A phenylalanine sits near the middle of the binding site on the bacterial chromosome partition protein Smc, in a helical surface of leucines and alanines edged largely by acidic side chains. All structures and binding outcomes here are a model's predictions, not experimental measurements.

Target sequence: MNDTRRKAIAAHLEALSELRSRLESFRDELDDLRTEESDAFEAMPESLQASERGQASEEAASKLEDASSELDDAISAIESAESGLEDAQA

Starting minibinder, 88 residues: MDEEEKISNYQLREILERIIRAFKKLVSIKNLGRNPEALYKLRKRLAKDVIEVLKDSPLPEDFKKEFAERFEELDREIDEEYEEFLEE

A model of the two together, with the target as the first chain:
């Protein structure tokens, strides 16, 4: 019983750690795309910045930032869950 | 079940709901940005990675089924949006 519970907690920790690692990599890639979009917008002549294409580029960068922020919050929530499970192992 | 299991399920649901919100933000990008193929591939990989982690996890099967279905639905929406982009 106690050994079974200990193994279950360890398996949950492994799953959370794997998920966190994948989300961290994904968040970093989102930030790269956001930077590319923002840099491309800033490199446009002012007339293109005002166009529908320029405004769509700026909006895409904003939405990529929002998505990255949601992933940061998810990563923090995973870290809290990991800490709680580690305390349960003590 | 006991209190530790209840807390774990609550935290796991919160985590997955945040990932779904991030996914929805990505899908809401109508013009797919300046590098639409890169964005499409990234969104597909996120869905695949989450589903794979859930599949191999010791989480309750009902929980895994619920979230796998939600991510699969978002994955189909991504394909539909990309197909519309290619048709323009």
């Amino acid at each position: 019983m106690n050994d079974t519970r200990r193994k279950a907690i360890a398996a949950h920790l492994e799953a959370l750690s794997e998920l966190r690692s994948r989300l961290e990599s994904f968040r970093d890639e989102l930030d790269d795309l956001r930077t590319e979009e923002s840099d491309a917008f800033e490199a446009m002549p002012e007339s293109l910045q005002a166009s529908e294409r320029g405004q769509a580029s700026e909006e895409a960068a904003s939405k990529l930032e929002d998505a990255s922020s949601e992933l940061d919050d998810a990563i923090s929530a995973i870290e809290s869950a990991e800490s709680g499970l580690e305390d349960a192992q003590a | 079940m006991d209190e530790e299991e209840k807390i774990s399920n609550y935290q796991l649901r919160e985590i997955l709901e945040r990932i779904i919100r991030a996914f929805k933000k990505l899908v809401s990008i109508k013009n797919l940005g300046r590098n639409p193929e890169a964005l499409y591939k990234l969104r597909k990989r996120l869905a695949k990675d989450v589903i794979e982690v859930l599949k191999d996890s010791p989480l309750p099967e009902d929980f895994k089924k619920e979230f796998a279905e939600r991510f699969e639905e978002l994955d189909r929406e991504i394909d539909e949006e990309y197909e519309e982009f290619l048709e323009e």

The binder lays two helices along this surface, meeting that phenylalanine, target Phe26, with its own Leu26, Leu42 and Leu46. Each candidate is made from the best design so far and compared with it.

## Candidate 1: positions 35 and 45

The binder substitutions are Asn35 to Glu and Arg45 to Trp. Loop residue Asn35 grazes target Glu36, while Arg45, in the second helix, forms a salt bridge with target Glu29. Predicted binding is about the same, and neither is kept. Glu35 has no stable partner and Trp45 rests on target Phe26, perhaps offsetting the lost charge pair with aromatic packing.

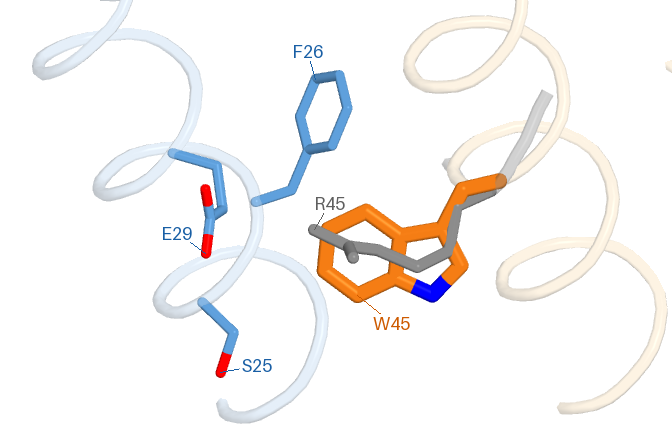
Arg45 to Trp, with the old side chain gray, the new one orange, and target Ser25, Phe26 and Glu29 blue. Each close-up shows one of several predicted models, with close polar atoms joined by dashes; the description keeps to bonds found in a majority of the models.

## Candidate 2: position 38

Ala38 to Arg replaces a second-helix residue that scarcely reaches target Leu33. It is predicted to improve binding and is carried forward. Arg38 lies against target Leu33 and pairs with target Asp32 and Glu36. Arginine probably suits this spot because its long stem covers the leucine while its charged tip reaches the acids.

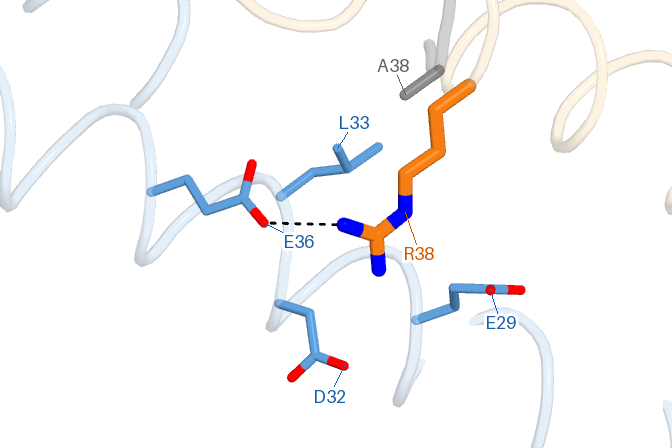
Ala38 to Arg beside target Glu29, Asp32, Leu33 and Glu36.

## Candidate 3: positions 7, 18, 26 and 58

Ile7 to Leu and Pro58 to Phe alter loop residues touching target Leu16 and Ala81, and Ala11 and His12, respectively. In the first helix, Arg18 to Met replaces a partner of target Glu70 and Asp73, and Leu26 to Tyr one of target Phe26, Leu30 and Ala67. The calculation disfavors the set. Leu7 and Phe58 make little contact, Met18 shifts to target Ala77, and Tyr26 leaves target Phe26. Any of these could be responsible.

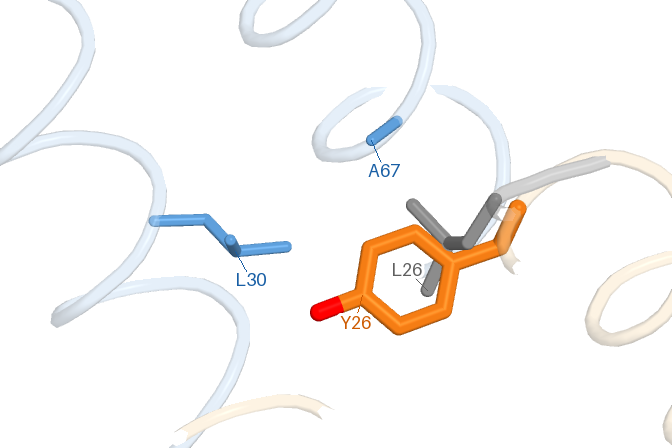
Leu26 to Tyr near target Leu30 and Ala67, with the old binder overlaid on the new pose.

## Candidate 4: positions 34 and 58

Arg34 to Asn changes a loop residue lying against target Glu37 and Ala40, and Pro58 to Val changes the neighbor of target Ala11 and His12. Modelled binding holds level, and the pair is set aside. Asn34 retains a backbone hydrogen bond to target Glu37 and Val58 preserves proline's contacts, which may explain the tolerance.

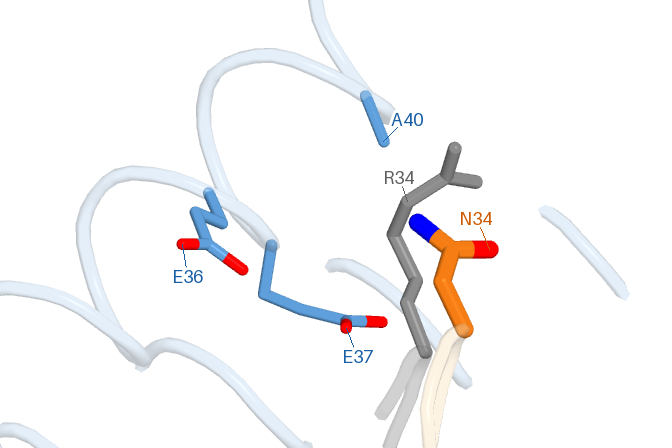
Arg34 to Asn with target Glu36, Glu37 and Ala40.

## Candidate 5: positions 4, 6, 15 and 52

This candidate combines Glu4 to Thr, Lys6 to Asp, Ile15 to Trp and Glu52 to Tyr. First-helix Ile15 sits against target Ala77 and Ile78; the others only brush the target. It is predicted to bind more weakly. Trp15 reaches target Leu19, Ala74 and Ile78, while binder Ile19 and Leu26 lose hydrophobic contacts. The bulky ring may unseat the helix, though its effect is not isolated.

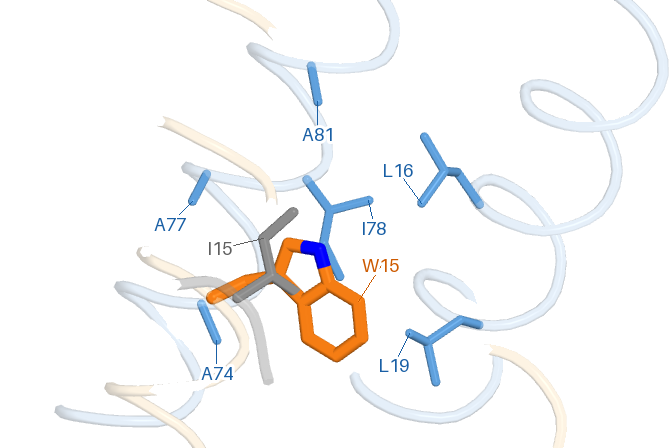
Ile15 to Trp among target Leu19, Ala74, Ala77 and Ile78.

## Candidate 6: positions 18, 38, 52 and 58

Arg18 to Asp and Arg38 to Lys, both at salt bridges to target acids, accompany Glu52 to Met near target Arg22 and Pro58 to Ser at target Ala11 and His12. By the model, binding becomes less likely. Asp18 loses target Glu70 and Asp73, Lys38 still pairs with target Glu36, and Met52 and Ser58 hardly engage. Placing a negative charge beside acids is a plausible contributor.

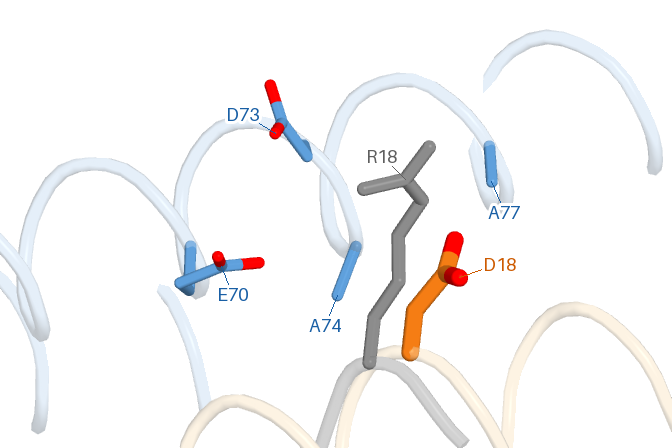
Arg18 to Asp facing target Glu70, Asp73 and Ala74.

## Candidate 7: position 57

Ser57 to Ala removes a hydroxyl from a loop residue skimming target Ala15. The prediction is essentially unchanged, so serine stays. Alanine makes the same faint contact, suggesting that the hydroxyl contributes little.

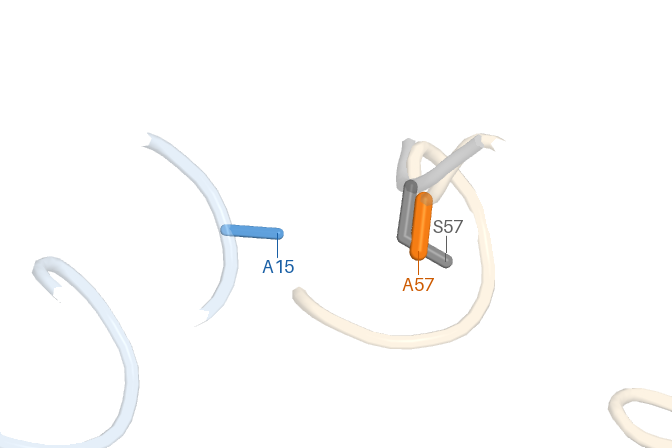
Ser57 to Ala next to target Ala15.

## Candidate 8: position 38

Arg38 to Pro replaces the side chain spanning target Asp32, Leu33 and Glu36. This is predicted to weaken binding. Pro38 only grazes target Leu33, and binder Asn35 loses its hydrogen bond to target Glu36. The missing salt bridges probably matter, and proline may also disturb the helix.

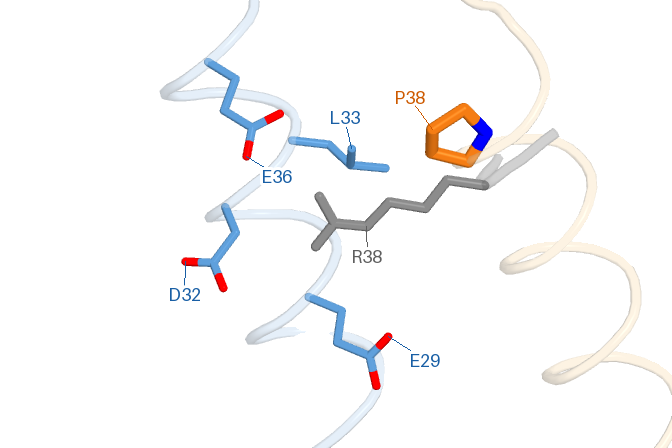
Arg38 to Pro opposite target Asp32, Leu33 and Glu36.

## Candidate 9: position 31

Asn31 to Tyr enlarges a loop residue with no lasting target contact. The calculation shows no clear preference, and the substitution is not adopted. Tyr31 meets target Ala56, but binder Arg34 loses target Ala40 and binder Arg38 loses target Asp32, so the effects may cancel.

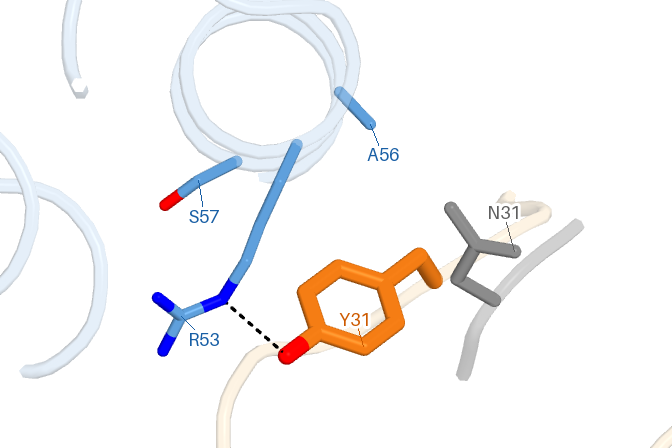
Asn31 to Tyr near target Arg53, Ala56 and Ser57.

## Candidate 10: positions 3, 11, 15 and 22

Glu3 to Asp and Gln11 to Arg affect residues with little or no contact. Ile15 to Leu and Ala22 to Arg affect first-helix residues resting on target Ala77 and Ile78, and Leu71, respectively. Together they are predicted to impair binding. Leu15 keeps its partners and adds target Leu16. Arg22 pairs with target Glu70 while binder Arg18 loses its salt bridges, suggesting competition between the arginines.

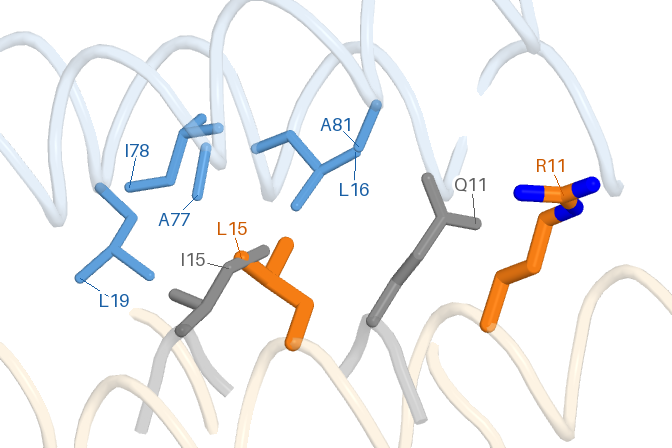
Ile15 to Leu and Gln11 to Arg with target Leu16, Ala77, Ile78 and Ala81.

## Candidate 11: positions 22, 33, 39 and 53

The substitutions are Ala22 to Asp at target Leu71, Gly33 to Glu near target Glu37, Leu39 to Phe at target Leu33, and Val53 to Glu at target Ala15, Glu18 and Leu19. The result is disfavored by the calculation. Phe39 adds target Leu30 and Glu53 pairs with target Arg22, but Asp22 and Glu53 approach target Glu70 and Glu18, respectively. Repulsion, along with the loss of binder Arg18's salt bridges, may outweigh the gains.

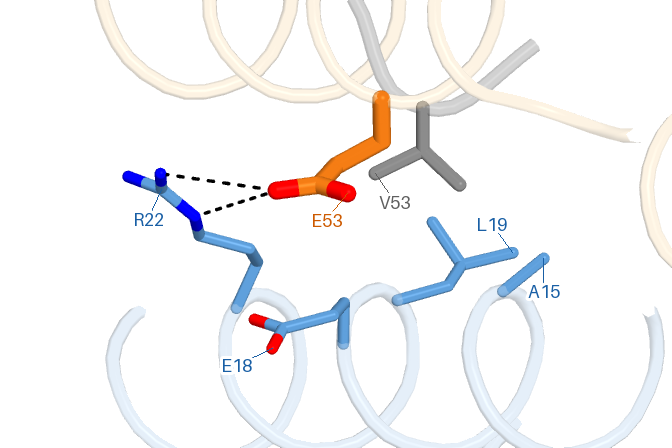
Val53 to Glu among target Ala15, Glu18, Leu19 and Arg22.

## Candidate 12: positions 6 and 25

Lys6 to Tyr changes a loop residue just reaching target Leu85, and Lys25 to His a first-helix residue against target Asp66 and Ala67. This candidate is predicted to bind more tightly and becomes the best design so far. Tyr6 settles onto target Ala8, Ile9 and His12, while His25 keeps lysine's partners. The new ring packing is the likelier cause, although neither substitution is tested alone.

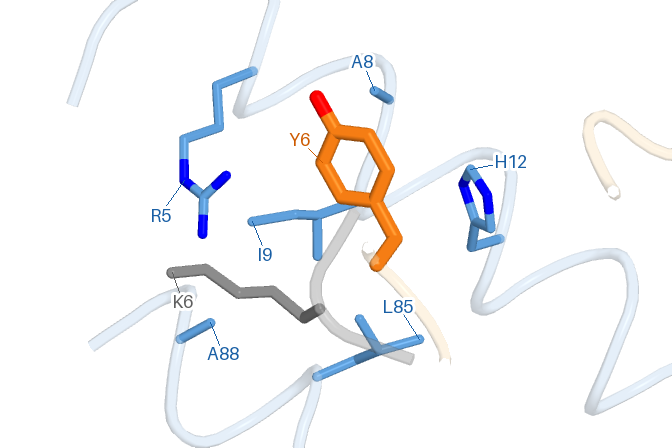
Lys6 to Tyr beside target Ala8, Ile9, His12 and Leu85.

## Candidate 13: positions 7 and 58

Ile7 to Arg replaces a contact with target His12, Leu16 and Leu85, and Pro58 to Asp one with target Ala11 and His12. The model finds this candidate far less likely to bind. Arg7 finds no stable partner, Asp58 merely brushes target Ala11, and binder Tyr6 loses its packing. Charged side chains seem poorly suited to this mostly nonpolar patch.

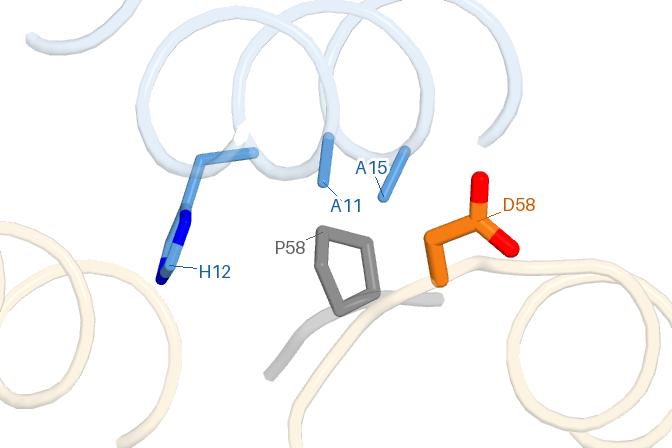
Pro58 to Asp near target Ala11, His12 and Ala15.

## Candidate 14: positions 6, 21, 25 and 58

Tyr6 to Gln and Pro58 to Gln alter residues flanking target His12. Arg21 to Tyr replaces a salt bridge to target Glu70, and His25 to Asn a contact with target Asp66 and Ala67. Predicted binding weakens greatly. Gln6 hardly engages, Gln58 keeps only target Ala11, Asn25 keeps only target Ala67, and Tyr21 touches target Glu70 without charge pairing. Lost packing around target His12 is again a plausible part of the explanation.

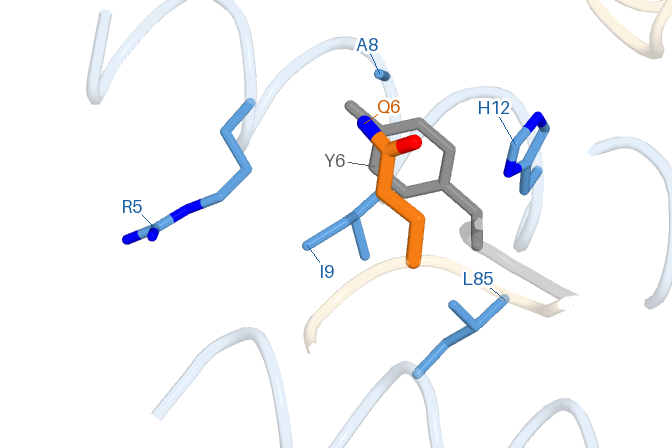
Tyr6 to Gln with target Ala8, Ile9 and His12.

## Candidate 15: position 46

Leu46 to Phe enlarges a second-helix residue lying on target Phe26. Computed binding scarcely moves, and leucine is retained. Phe46 additionally reaches target Leu71, a gain possibly balanced by binder Glu52 losing its salt bridge to target Arg22.

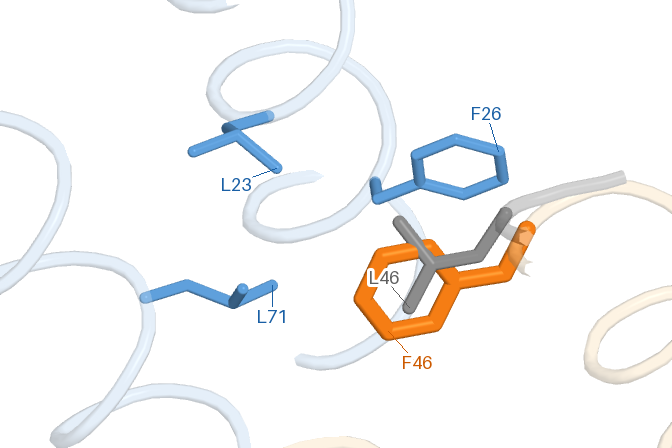
Leu46 to Phe among target Leu23, Phe26 and Leu71.

## Candidate 16: positions 31, 39, 43 and 45

Asn31 to Tyr, Leu39 to Val and Arg43 to Glu change residues lightly touching target Ala60, Leu33 and Leu64, and Phe26, respectively. Arg45 to Lys changes the salt-bridge partner of target Glu29. The calculation favors the set, which is kept. The new side chains' contacts do not explain why: they are sparse, and Lys45 sits near the like-charged target Arg22. The benefit may be indirect, since binder Leu32 gains packing against target Ala56, Glu59 and Lys63.

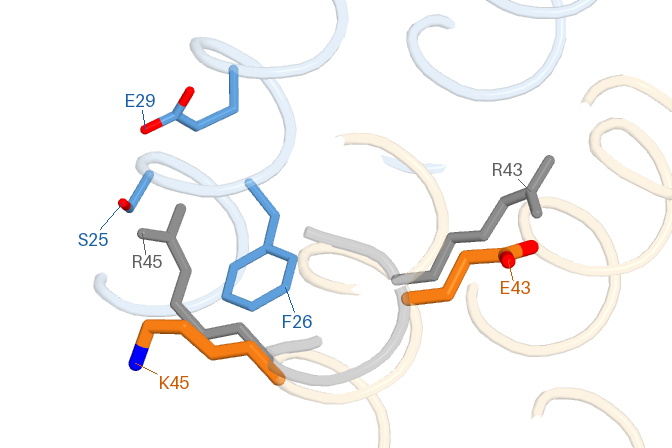
Arg45 to Lys and Arg43 to Glu near target Ser25, Phe26 and Glu29.

## The resulting design

Candidate 16 is the overall best and is predicted to bind far more tightly than the start. Alongside its own substitutions, it carries Ala38 to Arg, Lys6 to Tyr and Lys25 to His.

Final sequence: MDEEEYISNYQLREILERIIRAFKHLVSIKYLGRNPERVYKLEKKLAKDVIEVLKDSPLPEDFKKEFAERFEELDREIDEEYEEFLEE

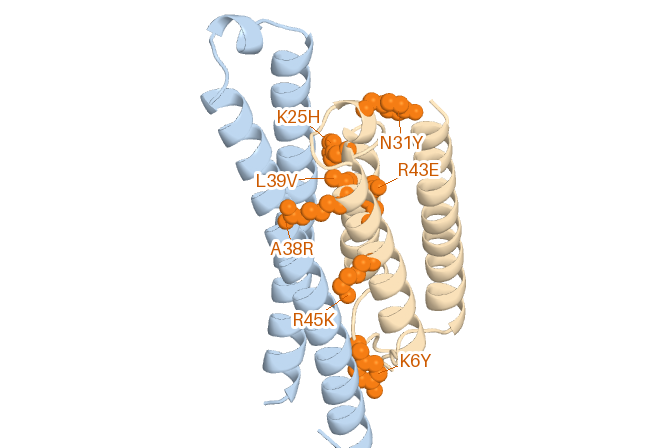
The final complex, with the target pale blue, the binder pale orange and side chains that differ from the start as orange spheres.

## What this target wants

The predictions favor a nonpolar center bordered by positive charges facing the target's acids. Binder Ile15, Ile19, Ala22, Leu26, Leu46 and Val53 cover the hydrophobic strip, with Ile29 and Leu32 extending the packing. Binder Arg18 and Arg21 serve the patch at target Glu70 and Asp73, while binder Asp49 and Glu52 answer target Arg22. Arginine at binder position 38, covering target Leu33 and reaching Glu36, is the only gain shown by a lone substitution.

Around target His12, the calculation prefers ring or aliphatic side chains: binder Tyr6, Ile7 and Pro58, with valine tolerated at 58. The largest predicted setbacks come in candidates that make these positions polar or charged. Also best avoided are acids at binder positions 18, 22 and 53, arginine at 22, tryptophan at 15 and proline at 38, though all but the last are inferred from combined substitutions.